The target is the MPN domain-containing protein from Rhodospirillales, and its sequence here may be one domain of the full protein: MTAMGSGDWDRLFGGGEPLPPRIVLPGALAESIRAAARSAYPDEGCGLLVGQGERVTRVVPSRNVALRGRDRFEVDPRVRLDLMKALRGTPERLLGHWHSHPDAPAVPSATDLAQAYEPALLWLICGVSGTGEAALSAWKMVPEAGAFTPVPLVVEDVTRG
The binder is a 66-residue miniprotein, the first template: MSIEEEWVRSLIRYVKSLLKEMAKRKDDPEAYERLKRQLQEILDSGDWEYEGAEELKEEIEEVLLQ

Co-folded model of the target and the binder:
């Protein structure tokens, strides 16, 4: 059996679908993220985002399995893998993940940047406070810039639907 | 690109990202072992019925034996 080198993998299997230029987040899903962020406070909450096109279609809960969860997050790898298996054969895909920043703004941290090794994933960040404030923002990592850039986020009205 | 092709490419991207990050983190045992656990979960529970699966499995297995 002939093994392929890493460059061959890139040539054969690279070039997956890029993130859409903006993200639409249904209001009910935005509220579920805010509730999960409040519930995890003062630790970072997290979960997975499923989407189709530019629209988030599901938020999948995950425990934050990080050892020091106040300033970092780790999605449970079993949850991620089970989700990926369930998505096979469907038009939905793993779009990315969300996590929260207790008592800090909804912008990427230095720790987030150090952990951003999958540039194809959407990063949704919820800044949450002890008084219940919960601001949302969306980001993507741009490897050439070594930095996150904002992704326009449209949060739909819960009462409209 | 078909739904099946897109799924396979996303799995390969995930595995390649893990392998690349593990190589960068060899001097951080906590991070390395966390990434290795993810790779092991993919091997144990992943879908392997697609073109190129055997080669991907071999690469994962080689890293996990180290």
């Amino acid at each position: 059996m002939t093994a392929m080198g890493s460059g061959d993998w890139d040539r054969l299997f690279g070039g997956g679908e890029p993130l859409p230029p903006r993200i639409v987040l249904p209001g009910a899903l935005a509220e579920s993220i805010r509730a999960a962020a409040r519930s995890a406070y003062p630790d970072e909450g997290c979960g997975l985002l499923v989407g189709q096109g530019e629209r988030v279609t599901r938020v999948v809960p995950s425990r934050n399995v990080a050892l020091r969860g106040r300033d970092r997050f780790e999605v449970d790898p079993r949850v991620r893998l089970d989700l990926m298996k369930a998505l096979r054969g469907t038009p939905e895909r793993l779009l990315g993940h969300w996590h929260s920043h207790p008592d800090a703004p909804a912008v990427p941290s230095a720790t987030d940047l150090a952990q951003a090794y999958e540039p194809a994933l959407l990063w949704l960040i919820c800044g949450v406070s002890g008084t219940g404030e919960a601001a949302l923002s969306a980001w993507k990592m741009v490897p050439e810039a070594g930095a996150f850039t904002p992704v326009p986020l449209v949060v739909e009205d819960v009462t409209r639907g | 690109m078909s739904i099946e092709e897109e799924w396979v490419r996303s799995l390969i991207r995930y595995v390649k990202s893990l392998l690349k990050e593990m190589a960068k983190r060899k001097d951080d045992p906590e991070a390395y072992e966390r990434l290795k656990r993810q790779l092991q979960e993919i091997l144990d529970s992943g879908d392997w019925e697609y073109e190129g699966a055997e080669e991907l499995k071999e690469e994962i297995e080689e890293v996990l034996l180290q």
Every structure and every verdict on binding below is computed, and none has been tested at the bench.

What happens when Gln38, in the binder's second helix, becomes arginine, Q38R? The mutation is predicted to be strongly damaging, so the template stays. Gln38 packs against the target's Pro77. The model finds no reliable placement for Arg38, so the contacts cannot say why the longer, charged side chain fares so badly.

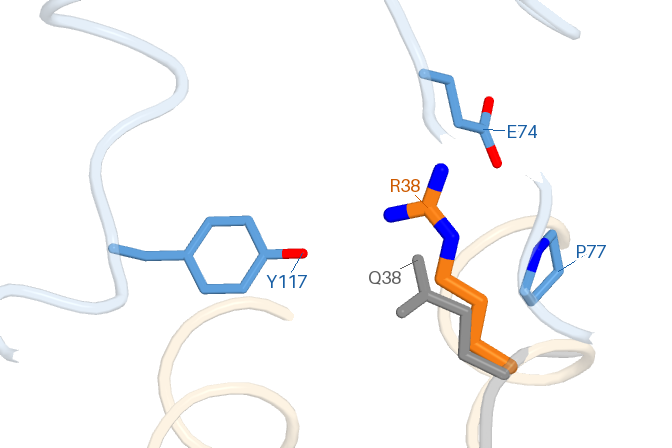
Q38R laid onto the earlier design's pose, with the old side chain gray, the new one orange and target residues Glu74, Pro77 and Tyr117 blue. In every panel, a dashed line is a polar contact in that particular model; the description keeps to bonds found in a majority of the models.

Can a mutation matter where the binder hardly meets the target? Take E54L, in the third helix. The calculation strongly disfavors it, and the template is kept. Neither Glu54 nor Leu54 holds a steady target contact. Elsewhere, binder residues Asp47 and Glu49 lose contacts with the target's Arg88, but the contacts at position 54 itself leave the size of the drop unexplained.

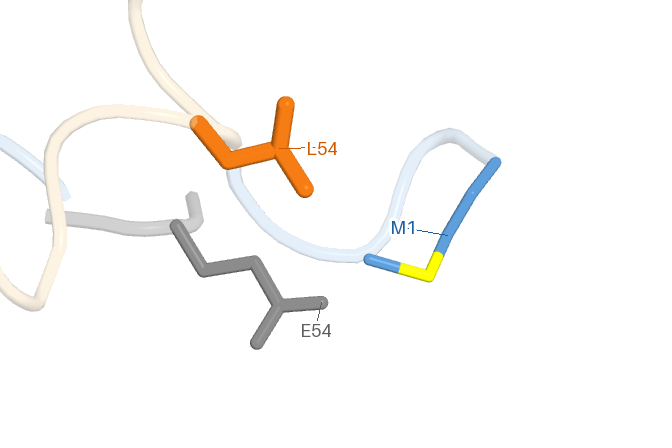
E54L, with the target's Met1 drawn.

Now three mutations arrive together, one per helix: E4Q, E30S and E59L. Is the trio an improvement? It is expected to be a far weaker binder, and the template does not change. Glu4 forms a salt bridge with the target's Arg88; Gln4, being neutral, cannot, and only grazes Phe13 of the target. Positions 30 and 59 offer little contact before or after. The whole pose also shifts, so the blame cannot be assigned to one mutation.

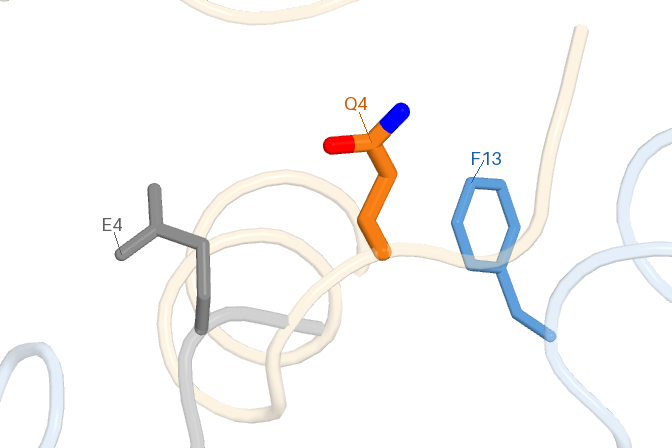
E4Q, with the old binder laid onto the new pose and the target's Phe13 drawn.

What if the first helix takes E6K, R9K and S10D at once? The set is tolerated, with a result about level with the template, which is retained. Glu6 sits near the target's Glu17, an awkward pairing of like charges, while Lys6 makes a salt bridge with it. Lys9 still hydrogen-bonds to the target's backbone, at Phe13 instead of Gly14, and Asp10 makes only slight contacts. The better charge match probably helps locally, but brings no overall gain here.

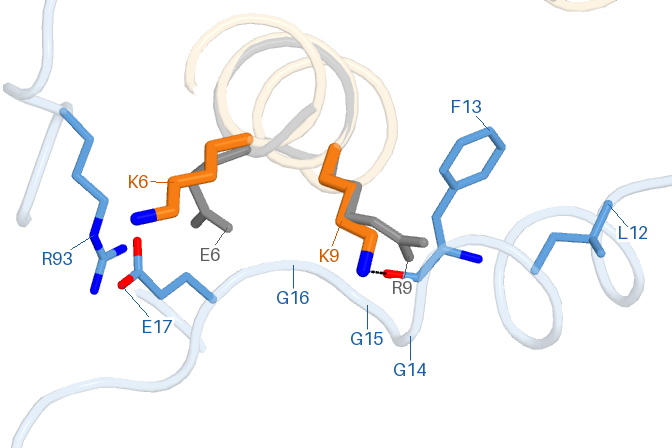
R9K and E6K, with target residues including Phe13, Gly14, Glu17 and Arg93 drawn.

Would more aromatic surface help? This round combines R13F and L18F in the first helix with S45N in the second. The calculation strongly disfavors the combination, and the template stands. Phe13 of the binder does gain packing on the target's Trp9, Phe13 and Pro119. Phe18, however, loses Leu18's packing on the target's Tyr117, and Asn45 merely keeps the backbone hydrogen bond to Lys85. The pose shifts, perhaps because the bulkier rings do not fit the original arrangement.

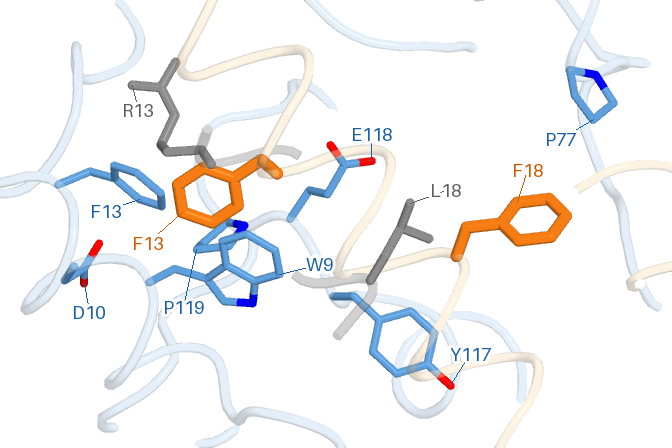
R13F and L18F, with target residues including Trp9, Phe13, Pro77, Tyr117 and Pro119 drawn.

One aromatic for another: what does Y14W do in the first helix? It is predicted to be advantageous, and the variant becomes the new template. Tyr14 packs on the target's Arg80, Met84 and Glu118; Trp14 gives up Glu118 but reaches Pro77 and Leu81. The larger ring system likely covers more of this greasy patch. The gain comes even though Glu4 loses its salt bridge with Arg88 and Ile3 loses packing on Thr90 and Pro91.

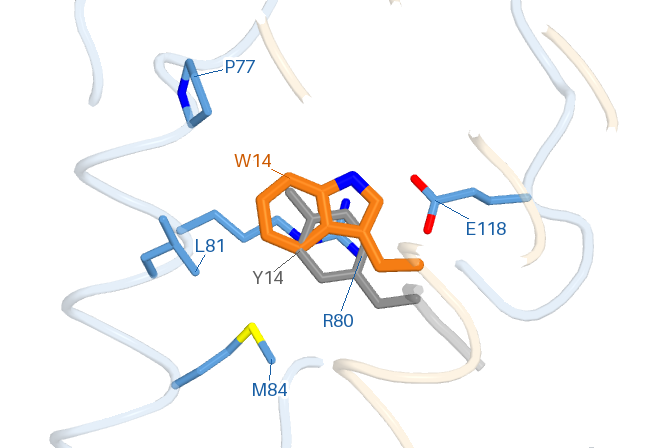
Y14W, with target residues Pro77, Arg80, Leu81, Met84 and Glu118 drawn.

Does reversing a charge at the second helix matter? The mutation is E30R. It is tolerated, leaving the prediction about where it was, and the template is not replaced. Glu30 has a salt bridge with the target's Arg68, whereas Arg30, carrying the same charge as Arg68, has no steady contact. That salt bridge probably contributes little.

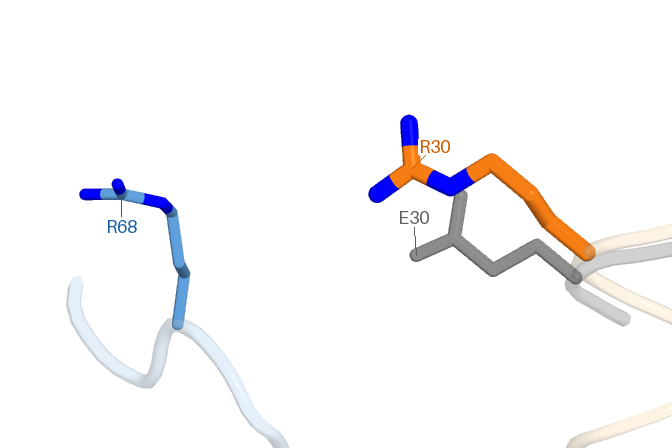
E30R, with the target's Arg68 drawn.

Position 38 returns, this time with a large aromatic: how does Q38W fare? It is expected to be a far weaker binder, so the template holds. Gln38 hydrogen-bonds to the target's Glu74; Trp38 packs on Glu74 and Pro77 instead. Yet the pose shifts, and binder residues Leu18 and Leu35 both come away from Tyr117. The bulk of tryptophan may be what disturbs the fit.

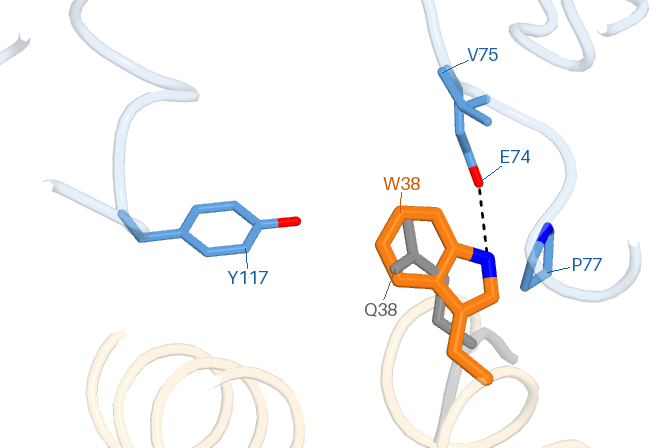
Q38W, with target residues Glu74, Val75, Pro77 and Tyr117 drawn.

Can several new contacts add up to a better design? E21R in the first helix joins L35I in the second and D47Y and G52A in the loop after it. Together they are predicted to be damaging, and the template remains. Arg21 gains a salt bridge with the target's Glu74 and contacts with Gln115, and Tyr47 finds Leu81 and Lys85. Against that, Tyr47 loses Asp47's salt bridge with Arg88, Ile35 loses Leu35's packing on Tyr117, and the pose shifts. Which loss counts most is unresolved.

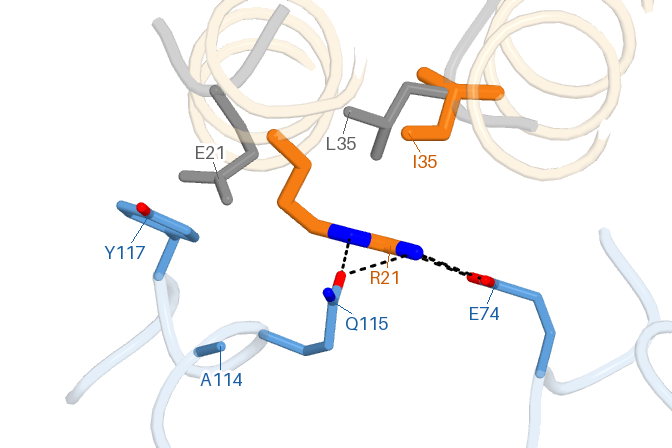
E21R and L35I, with target residues Glu74, Ala114, Gln115 and Tyr117 drawn.

What if Trp14 goes back to tyrosine, W14Y, alongside D47E in the loop and E59D in the third helix? The calculation strongly disfavors this round, and the template is unchanged. Tyr14 keeps the target's Arg80 and Met84 but loses Pro77 and Leu81. Glu47 preserves the salt bridge with Arg88, and position 59 has no steady contact either way. The smaller ring at 14 is a plausible cause, though not an isolated one.

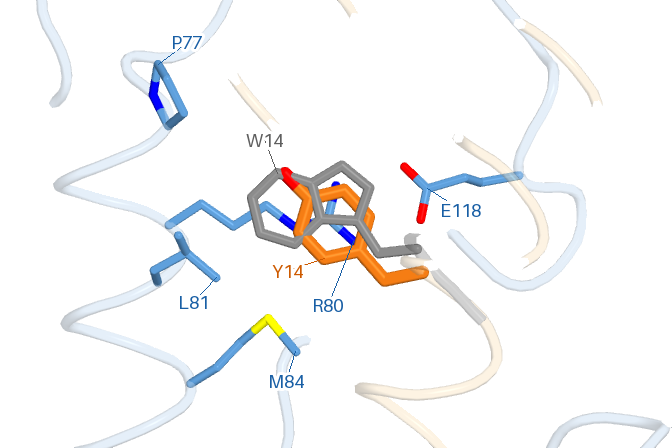
W14Y, with target residues Pro77, Arg80, Leu81, Met84 and Glu118 drawn.

Next come I3Y in the first helix and E41V and S45E in the second. Do they help? The trio is expected to be a stronger binder, and it becomes the template. Ile3 only brushes the target's Phe13, while Tyr3 packs on Gly89, Thr90 and Pro91. Val41 keeps Glu41's packing on Pro77 and adds Arg78. Glu45 replaces serine's hydrogen bond to Arg78 with a salt bridge, a sensible match of charges. The three share the credit.

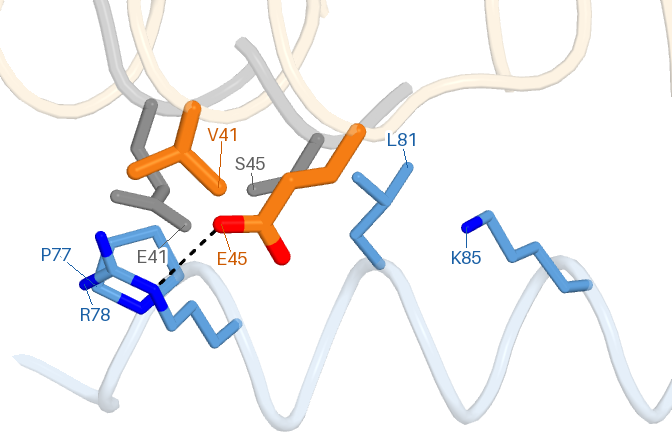
S45E and E41V, with target residues Pro77, Arg78, Leu81 and Lys85 drawn.

How much can be trimmed? This round tries Y3N and W7A in the first helix with R37F in the second. The set is tolerated, roughly even with the template, which stays in place. Asn3 still packs on the target's Gly89, Thr90 and Pro91 and hydrogen-bonds to Thr90's backbone. Ala7 loses Trp7's contacts with Met84 but keeps Arg88. Phe37 trades a salt bridge with Glu74 for packing on Pro77. Losses and gains may simply offset one another.

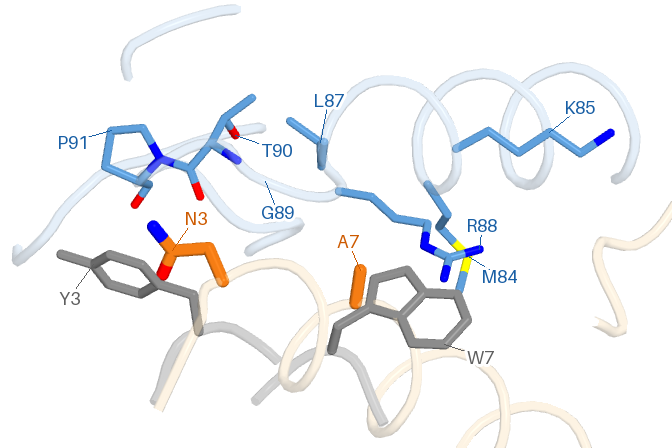
Y3N and W7A, with target residues including Met84, Arg88, Gly89, Thr90 and Pro91 drawn.

What becomes of a greasy contact when the side chain turns acidic, as in L18D in the first helix? The mutation is predicted to be strongly damaging, and the template is kept. Leu18 packs on the target's Tyr117; Asp18 has no steady contact. A small, charged side chain is likely a poor partner for that aromatic ring.

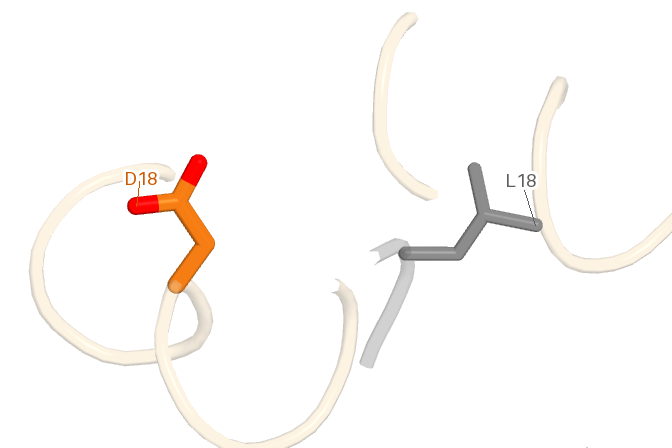
L18D, with the old binder laid onto the new pose and no target residue close enough to be drawn.

Four mutations now: E6H in the first helix, and R34E, Q38D and V41I in the second. Better or worse? They are expected to make a far weaker binder, and the template does not move. Before the change, Arg34 packs on the target's Glu74, Gln38 on Pro77, and Val41 on Pro77 and Arg78. None of the replacements has a trustworthy placement, so the contacts give no reason.

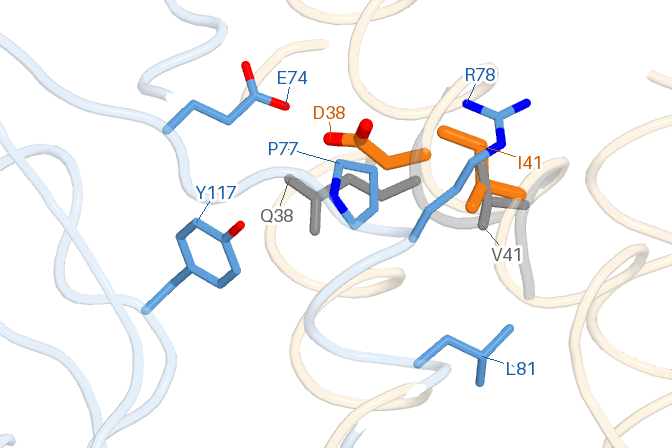
Q38D and V41I laid onto the earlier design's pose, with target residues Glu74, Pro77, Arg78, Leu81 and Tyr117 drawn.

Does W14Y look different in new company, with R37D and V41S in the second helix? The calculation strongly disfavors this set too, and the template survives. Tyr14 again loses the target's Leu81. Asp37 loses Arg37's salt bridge with Glu74, and Ser41 barely meets Arg78 and Leu81. With the pose shifted as well, weaker packing and a lost charge pair are both possible causes.

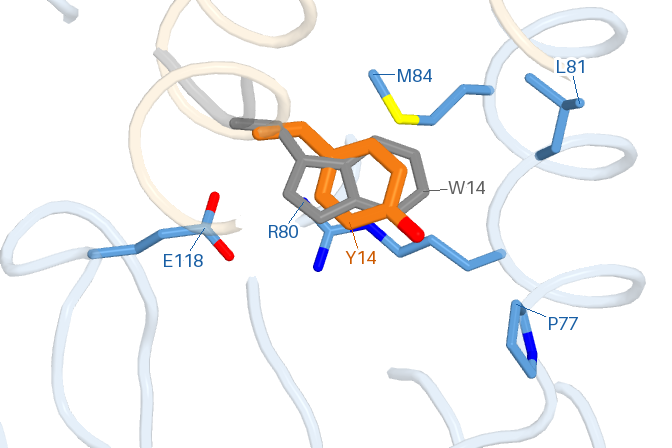
W14Y, with target residues Pro77, Arg80, Leu81, Met84 and Glu118 drawn.

What about E6R, R9A and R13Y along the first helix, plus L56I in the third? Together they are predicted to be advantageous, and this design becomes the template. Arg6 replaces a like-charge clash with a salt bridge to the target's Glu17 and adds a hydrogen bond to Pro91's backbone. Ala9 keeps the packing on Phe13. Tyr13 extends arginine's contact with Ala120 to Gly15, Gly16 and Glu118. Position 56 has no steady contact. Better charge matching at 6 may contribute, but the round does not isolate it.

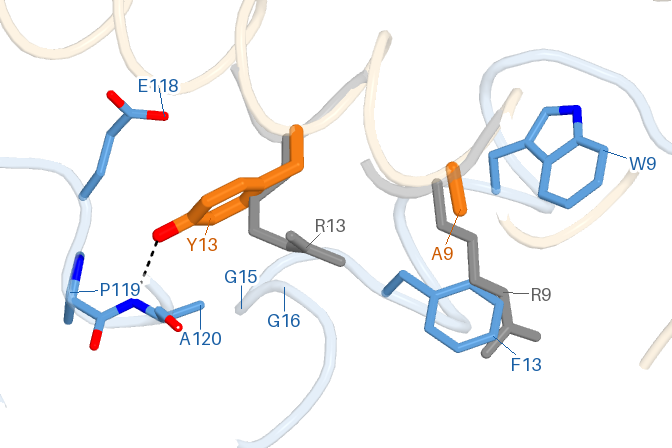
R13Y and R9A, with target residues including Trp9, Phe13, Gly15, Gly16, Glu118 and Ala120 drawn.

Is there room for L11M, K16Y and S17P in the first helix and L35K in the second? The combination is predicted to be damaging, and the template is retained. Met11 still packs on the target's Met84, Tyr16 gains Trp9, and Pro17 swaps Glu118 for Tyr117. But Lys35 loses Leu35's hold on Tyr117, and as the pose shifts, Tyr3 leaves Gly89, Thr90 and Pro91. Proline inside a helix may add strain, though the bundle cannot confirm it.

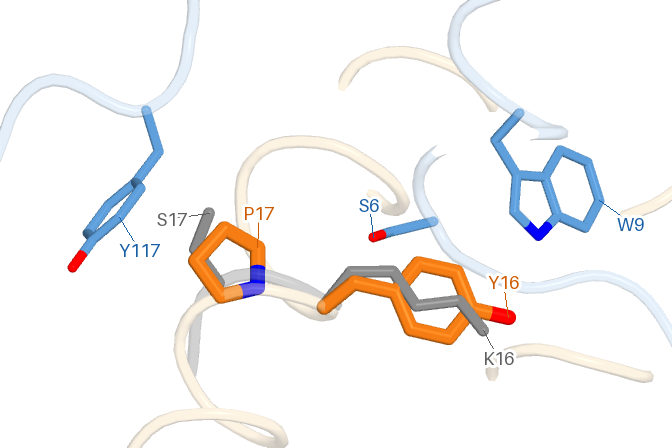
K16Y and S17P, with the old binder laid onto the new pose and target residues Ser6, Trp9 and Tyr117 drawn.

And if the first helix takes Y3N, R6I, W7F and Y13R together? The set is expected to be a weaker binder, so the template stays. Asn3 keeps only the target's Gly89. Ile6, uncharged, loses the salt bridge with Glu17 and packs on Arg93. Phe7 retains Met84 and Arg88 but loses the hydrogen bond to Met84's backbone, and Arg13 keeps only Gly16. The losses fit the result without ranking the four.

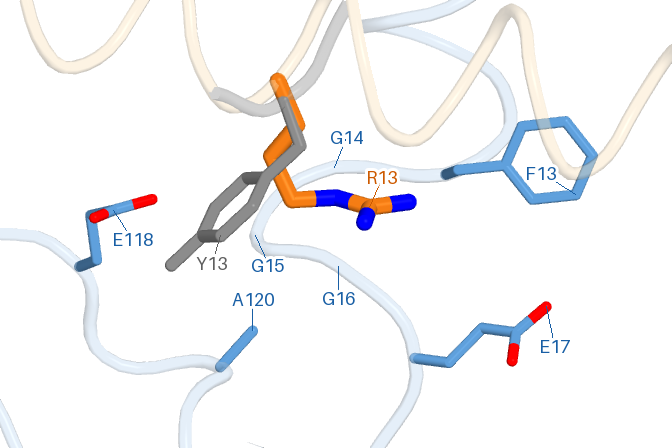
Y13R, with target residues including Phe13, Gly15, Gly16, Glu17, Glu118 and Ala120 drawn.

The best design overall is therefore the one that brought in E6R, R9A, R13Y and L56I, on top of Y14W and the trio I3Y, E41V and S45E. It is predicted to be a far stronger binder than the starting design: MSYEERWVASLIYWVKSLLKEMAKRKDDPEAYERLKRQLQVILDEGDWEYEGAEEIKEEIEEVLLQ

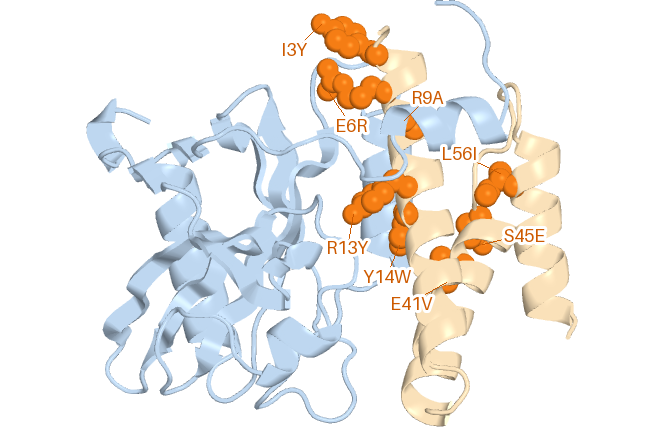
The whole final complex, with the target pale blue, the binder pale orange and the side chains that differ from the start shown as orange spheres.

What does this target want from a binder? The predictions favor a first helix with a broad aromatic at position 14, over the target's Pro77, Arg80, Leu81 and Met84: tryptophan wins there alone, and both returns to tyrosine sit in losing sets. Position 18 needs a greasy side chain against Tyr117. Leucine suits it, aspartate alone is strongly disfavored, and phenylalanine appears in a losing set. Leu35 supports the same contact, though its replacements were never tested alone.

Near Glu17, position 6 appears to want a positive charge; lysine is tolerated and arginine belongs to a winning set. Tyrosine at 13 looks useful, with less certainty. Tyrosine at 3 is favored in company, yet asparagine there is tolerated in one set and part of a loss in another. In the second helix, Gln38 is best left alone, since arginine and tryptophan each do great harm. Val41 and Glu45 suit Pro77 and Arg78, again as part of a group.

Acids at 4 and 47 can pair with Arg88, but losing the pair at 4 did not prevent a gain. Arginines at 34 and 37 match Glu74, so acids there are a doubtful choice, while phenylalanine at 37 is tolerated in a set. Above all, the predictions advise against mutations that shift the pose: new contacts rarely make up for it. And as E54L shows, a position without steady contacts is not automatically free to change.